Side-chain substitutions in a minibinder against a MobA/MobL family protein

The site on this MobA/MobL family protein from Pseudomonadota poses a mixed chemical problem. A binder must cover nonpolar side chains on a helix and neighboring strands while accommodating the charged residues and polar backbone around them. All structures and binding outcomes described here are computational predictions, with no experimental measurement behind them.

Target sequence: MAIYHLTAKTGSRNGGQSAKAKADYIQREGRYSRDRDEVLHTQSGHLPKWAERPADYWDVADLYERANGRLFKEVEFALPVELTLDQQRELVDEFARHLTEGERLPYTLAIHAGDGENPHCHLMISERKNDGIERPADQWFKRYNAKQPERGGAQKSESLKPKA

Starting minibinder, 65 residues: DMQDIVDRYKRLITKAIKDGDFVKAFDLLIELVKEALRLSDMGGEFTPEQGSAIFNMFFDYVRSQ

Modelled complex:
């Protein structure tokens, strides 16, 4: 019996999407619906220092990523209702770590209660690696400079890039 | 295409589950999600049926542990 969903999507400006709007949506879901997707948990990781709040990162992505560029990757998946919230947090943390830790990809996730069925996780992942080099916000999304990494933007993920 | 990828990973995850290897089954699920994310840029997304089939198989295994 199929009771769980899983989706994987790319958010792009050409697709009419905004990273800020998506992040606001997943973190603020409870205020916009009366029968519903209450936000039970939010979490972010691998954010650069200039992003004091997760929303700062996604605002800057919208501002500085190329017009034709990808803004984020998104995974949405159902969680077993049998799990406690602590276990659900553990599961989404494991998902995020396995998807992001190898390249230190900035991410934001939220657990939504669901609309009377299964809770679910929304996970937004940046394709810009946090390599530990301090870059200001207005440089982060520039082109990577392989010869002088500190002068360019953060390098794009190899693990989430289409392989051709 | 996405269905060929889903079918391949279903076989691999099924084998890992039969071998009792939870770590391998989870790693395979993550790799499948990565493949879907790579393809989503080109319009390749899980259908609802594909996503459900994968997750139900994995979480039935988790519950049996």
């Amino acid at each position: 019996m199929a009771i769980y969903h899983l989706t994987a999507k790319t958010g792009s400006r050409n697709g009419g999407q905004s990273a800020k709007a998506k992040a606001d949506y997943i973190q603020r879901e409870g205020r916009y619906s009366r029968d519903r997707d209450e936000v039970l948990h939010t979490q972010s990781g691998h954010l650069p220092k200039w992003a004091e709040r997760p929303a700062d990162y996604w605002d800057v992505a919208d501002l500085y990523e190329r017009a034709n560029g990808r803004l984020f990757k998104e995974v949405e998946f159902a969680l077993p209702v049998e799990l406690t919230l602590d276990q659900q947090r553990e599961l989404v943390d494991e998902f995020a770590r396995h998807l992001t830790e190898g390249e230190r990809l900035p991410y934001t996730l939220a657990i939504h209660a669901g609309d009377g069925e299964n809770p679910h996780c929304h996970l937004m992942i940046s394709e810009r690696k946090n390599d530990g080099i301090e870059r200001p916000a207005d440089q982060w999304f520039k082109r990577y400079n392989a010869k002088q990494p500190e002068r360019g933007g953060a390098q794009k993920s190899e693990s989430l890039k289409p392989k051709a | 295409d996405m269905q060929d990828i889903v079918d391949r990973y279903k076989r691999l995850i099924t084998k890992a589950i039969k071998d009792g290897d939870f770590v391998k089954a989870f790693d395979l699920l993550i790799e499948l999600v990565k493949e879907a994310l790579r393809l989503s840029d080109m319009g390749g997304e899980f259908t609802p049926e594909q996503g459900s089939a994968i997750f139900n198989m994995f979480f039935d295994y988790v519950r049996s542990q």

Initially, the binder's second helix runs from target F95, H98 and L99 toward T10 and K73, while its third helix lies against target Y4, L6 and P80. Each variant is made from and compared with the baseline, the best design up to that point.

Variant 1. Changing F to Y at position 46 and F to I at position 55 is predicted to impair binding. Binder Y46 keeps the contact with target L6, but I55 exchanges packing against target Y4, L6, F77 and F95 for P80, and the binder shifts. Lost packing may contribute, although neither substitution is isolated. The baseline stands.

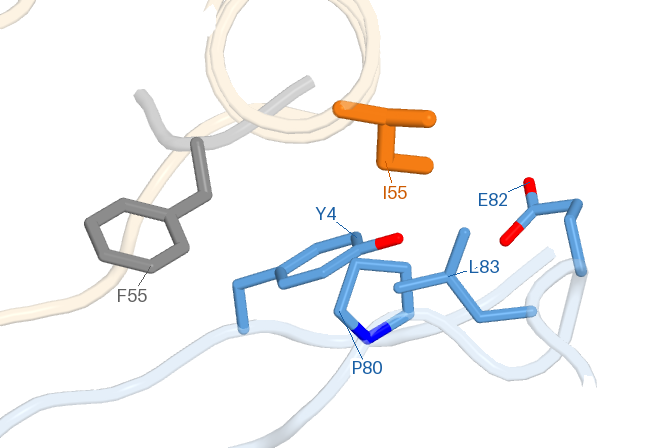
F to I at position 55 near target Y4, P80, E82 and L83, with the old binder laid onto the new pose (old side chain gray, new orange, target blue). Each close-up shows one of several predicted models, with close polar atoms joined by dashes; a bond that most other predictions lack is treated as absent in the text.

Variant 2. With V to L at position 33 and E to L at position 45, the modelled interaction gets weaker. In the second helix, L33 still touches target L6 but trades V75 and L99 for F95. In the binder's loop, L45 loses the contact with target K9. Either a poorer fit or the removal of an acid near lysine could be responsible, and neither substitution is kept.

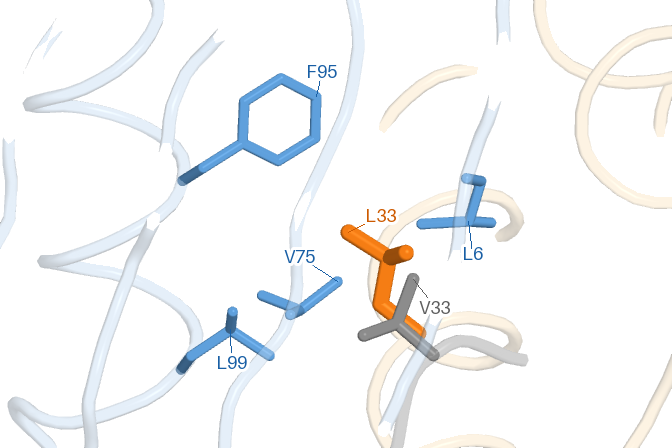
V to L at position 33, with target L6, V75, F95 and L99.

Variant 3. Substituting G to A at position 51 and S to L at position 52 is computed to be unfavorable. In the baseline's third helix, G51 grazes target Y4 and L6, and S52 hydrogen-bonds to the Y4 backbone. Leucine cannot make that side-chain bond, and added bulk may hinder close approach, but the variant cannot be placed reliably. Both substitutions are dropped.

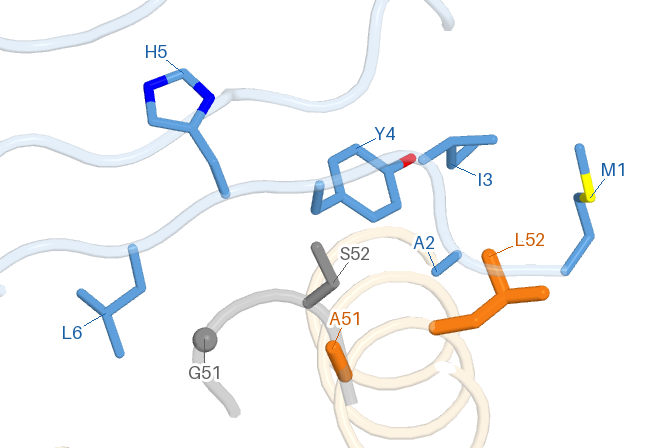
G to A at position 51 and S to L at position 52, overlaid on the earlier pose beside target M1 through L6.

Variant 4. Predicted affinity decreases sharply with L to R at position 37 and S to A at position 52. Baseline L37 rests against target A8, K73, V75 and L160. Arginine would bring positive charge to this largely nonpolar patch beside a lysine, while alanine removes the hydroxyl that bonds to target Y4. Without a dependable pose, both explanations remain tentative. The baseline is unchanged.

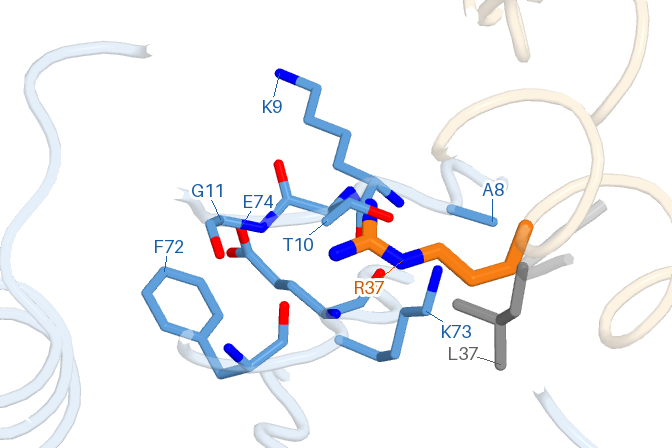
L to R at position 37, overlaid on the earlier pose near target A8, K9, T10 and K73.

Variant 5. The design with F to Y at position 26 and A to Y at position 36 is expected to be a weaker binder. In the baseline's second helix, F26 lies against target E94, F95 and H98, while A36 only brushes target A8. The added hydroxyl at 26 or the much larger side chain at 36 may fit poorly, but the new contacts are uncertain. Neither is retained.

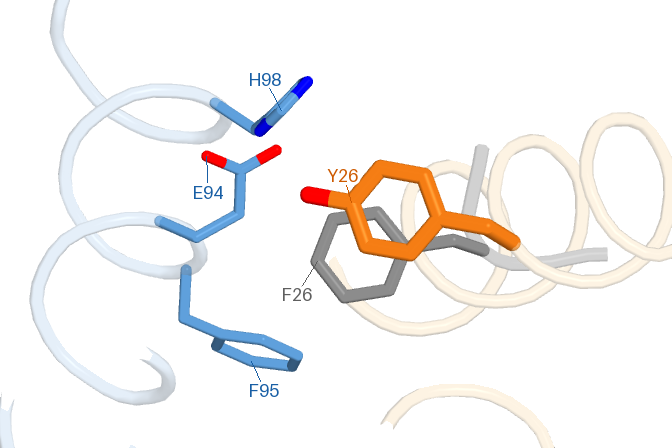
F to Y at position 26, with target E94, F95 and H98.

Variant 6. Changing D to S at position 41 and F to T at position 59 is predicted to improve binding. Binder S41 gives up a salt bridge to target R70, gains a hydrogen bond to K73 and preserves contacts with T10 and P162. Binder T59 loses the ring's packing against target Y4, P80 and L91. Among other changes, binder G51 gains a backbone-to-backbone hydrogen bond with target L6, and binder I54 replaces F55 against that residue. Better seating may outweigh the losses, though neither substitution can be credited alone. Both enter the baseline.

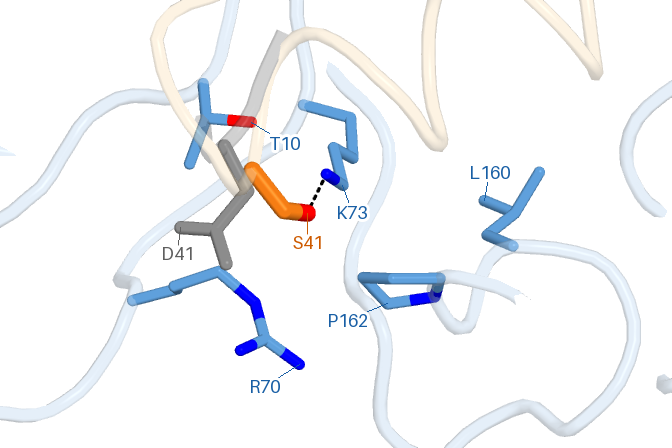
D to S at position 41, with target T10, R70, K73, L160 and P162.

Variant 7. The substitution L to E at position 37 is computed to be strongly unfavorable. Leucine contacts target A8, K73, V75 and L160, whereas the glutamate variant has no reliable placement. The cost of stripping water from a carboxylate in these surroundings probably exceeds any attraction to target K73. Leucine stays.

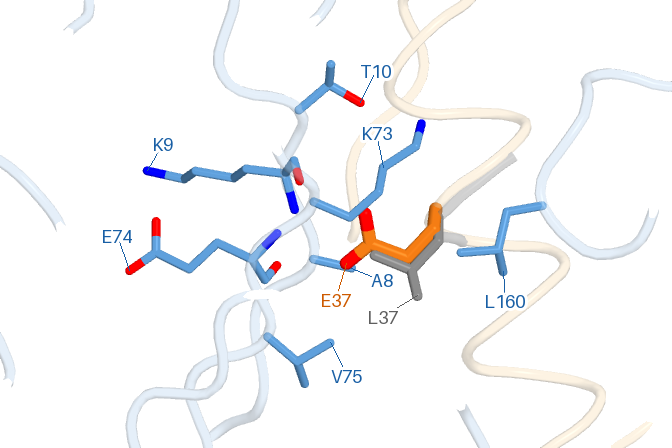
L to E at position 37, overlaid on the earlier pose near target A8, K73, V75 and L160.

Variant 8. With S to Y at position 40, predicted affinity decreases. Late in the second helix, S40 hydrogen-bonds to target T10 through both backbone and side chain. Tyrosine instead leans against target T10 and R70, the binder moves, and its S41 loses bonds to target T10 and K73. The ring seems too large for this short-range polar network, and serine is retained.

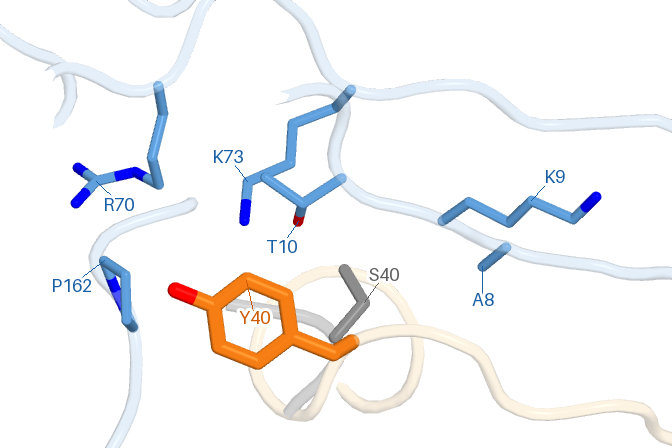
S to Y at position 40, with target K9, T10, R70 and K73.

Variant 9. Changing R to E at position 8 leaves predicted binding essentially unchanged. Neither side chain at this first-helix position makes persistent contact with the target, which probably explains why charge reversal is tolerated. The baseline keeps arginine.

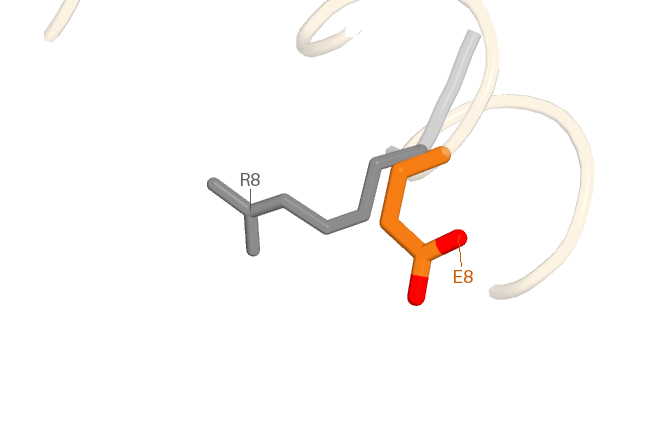
R to E at position 8, with no target residue close enough to be drawn.

Variant 10. The modelled interaction gets much weaker with F to H at position 26 and R to Y at position 63. The smaller, more polar H26 keeps target H98 but loses E94 and F95. Near the binder's end, Y63 touches target Q87 in place of a salt bridge to E82. The bond between binder G51 and target L6 also disappears. Lost packing and lost charge pairing may both matter, and the pair is discarded.

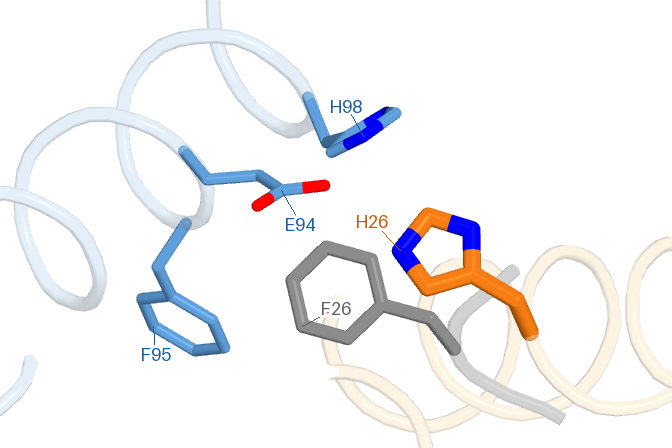
F to H at position 26, with target E94, F95 and H98.

Variant 11. Combining I to M at position 30 with L to E at position 37 is predicted to impair binding severely. Baseline I30 sits against target F95, H98 and L99, but no trustworthy pose shows what methionine does there. Because E37 alone causes a large predicted loss, this result says little about M30. Neither is carried forward.

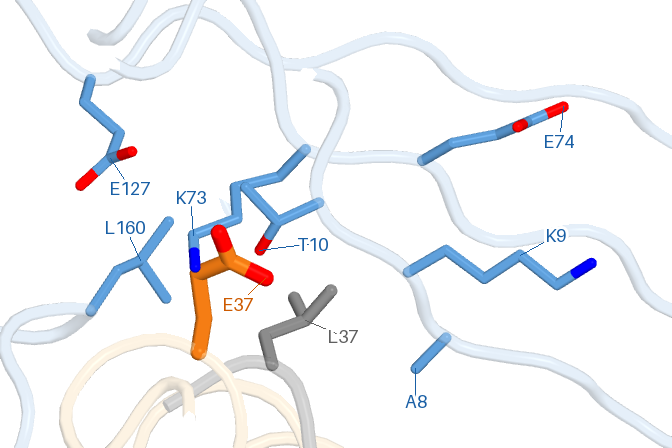
L to E at position 37, overlaid on the earlier pose near target A8, K73, E74 and L160.

Variant 12. With A to T at position 36 and F to S at position 58, the design is expected to be a much weaker binder. Binder T36 engages target A8 more fully than alanine does. In the third helix, S58 keeps target L91 but exchanges F77 for P80. The binder repositions, and its S41 loses the bond to target T10. Removing the aromatic ring or crowding position 36 could explain the result. The baseline stands.

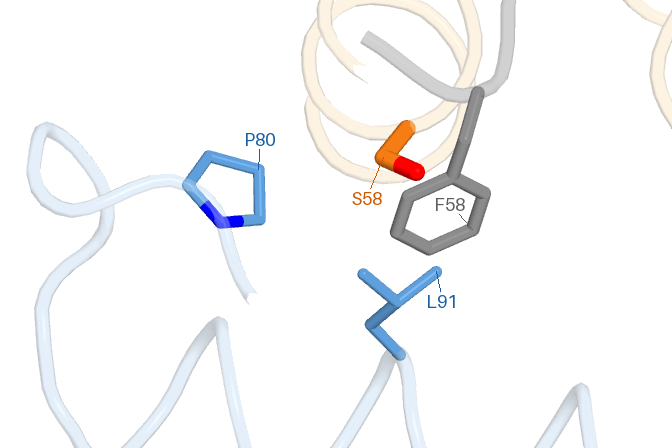
F to S at position 58 near target P80 and L91, with the old binder laid onto the new pose.

Variant 13. Predicted affinity increases greatly with F to L at position 46. Both side chains reach from the binder's loop to target L6, and elsewhere binder L37 loses a backbone hydrogen bond to target K73. These contacts do not explain the gain, although the smaller aliphatic side chain may fit more comfortably. L46 joins the baseline.

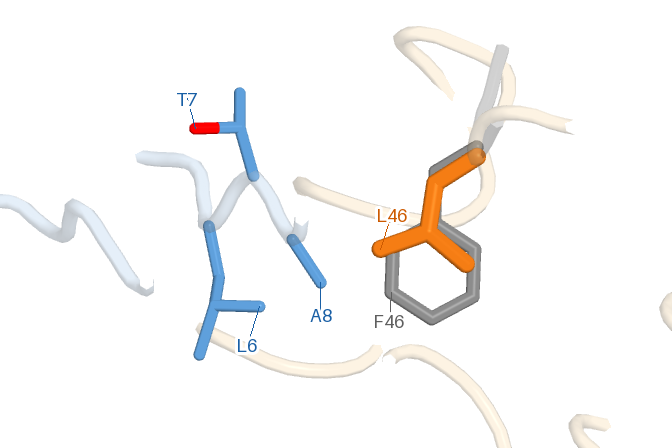
F to L at position 46, with target L6, T7 and A8.

Variant 14. On its own, A to Y at position 36 is computed to be highly unfavorable. Where alanine scarcely reaches target A8, tyrosine contacts L6, T7 and A8 and hydrogen-bonds to the A8 backbone. However, binder L46 and G51 lose their packing and backbone bond, respectively, to target L6. The ring appears to displace interactions more valuable than those it adds, and alanine stays.

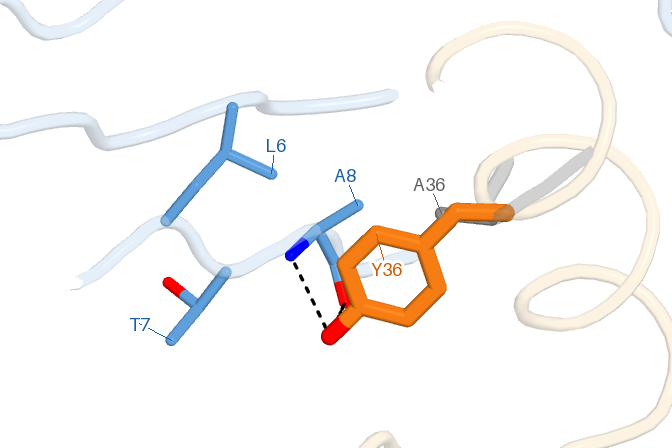
A to Y at position 36, with target L6, T7 and A8.

Variant 15. With F to S at position 22 and F to N at position 55, the modelled interaction gets stronger. Position 22, in the second helix, has no lasting target contact before or after. Binder N55 loses the ring's contact with target Y4, keeps H5 and A78, and adds hydrogen bonds to the backbone of target L6 and A78. An amide satisfying these polar groups is a plausible cause, though it is not isolated. Both substitutions are carried forward.

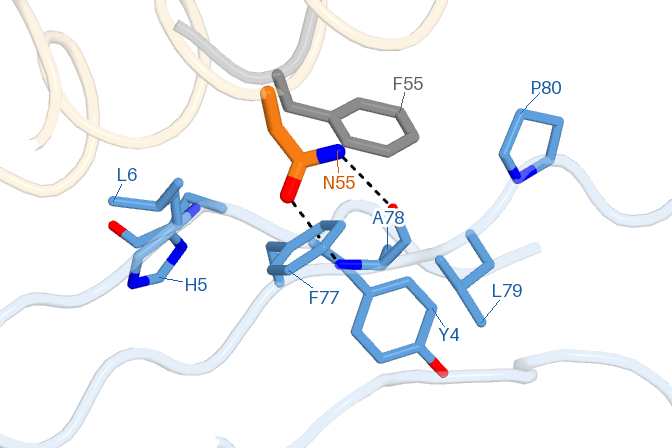
F to N at position 55, with target Y4, H5, L6 and A78.

Variant 16. Substituting P to N at position 48 is computed to be roughly neutral. Both residues, early in the third helix, only skim target H5. Binder E35 gains a salt bridge to target K163 and binder N55 gains packing against target L6, without evident net benefit. Proline is retained.

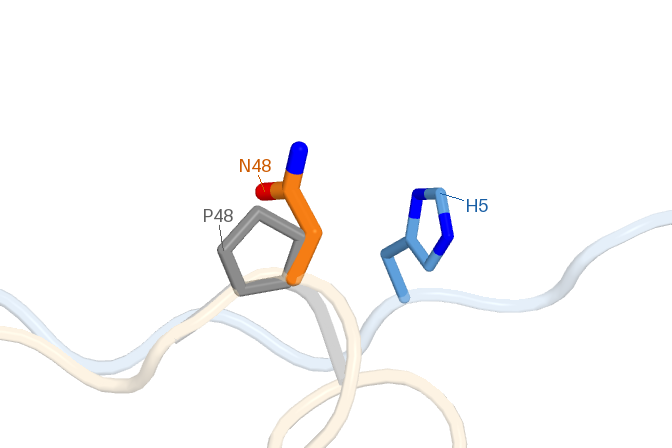
P to N at position 48, with target H5.

The best design overall is variant 15, which has a confidently modelled interface and is expected to be a much stronger binder than the start. It carries F to S at position 22, D to S at 41, F to L at 46, F to N at 55 and F to T at 59.

Final sequence: DMQDIVDRYKRLITKAIKDGDSVKAFDLLIELVKEALRLSSMGGELTPEQGSAINNMFTDYVRSQ

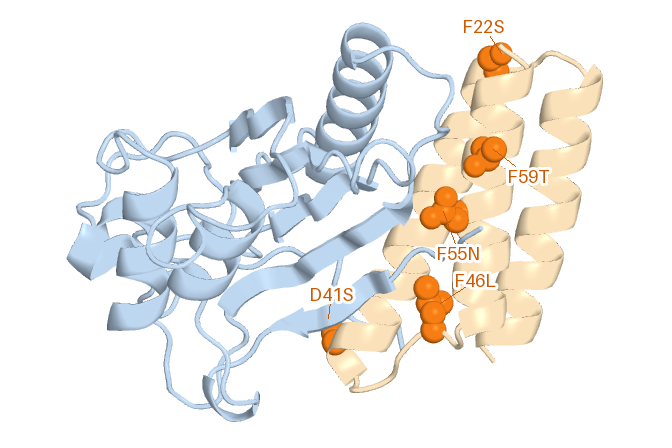
The final complex, with the target pale blue, the binder pale orange and side chains that differ from the start as orange spheres.

The predictions favor a binder with a nonpolar second-helix face. Binder F26, I30 and V33 cover the region around target F95, and L37 sits among target A8, V75 and L160. Binder L46, I54 and F58 gather around target L6, with leucine strongly preferred to phenylalanine at 46, while binder T59 and V62 meet target P80 in the final model.

Around this packing, the predictions favor compact residues that form hydrogen bonds: binder S40 with target T10, S41 with target K73, G51 with the target L6 backbone, and N55 with the backbone of target L6 and A78. Binder R63 adds a positive charge opposite target E82. Single substitutions support the preferences at 36, 37, 40 and 46, whereas the others rest on paired changes or modelled contacts alone. The clearest things to avoid are charge at 37 and a large ring at 36 or 40, followed less certainly by bulk at 51 and 52 and polar replacements for F26 or F58.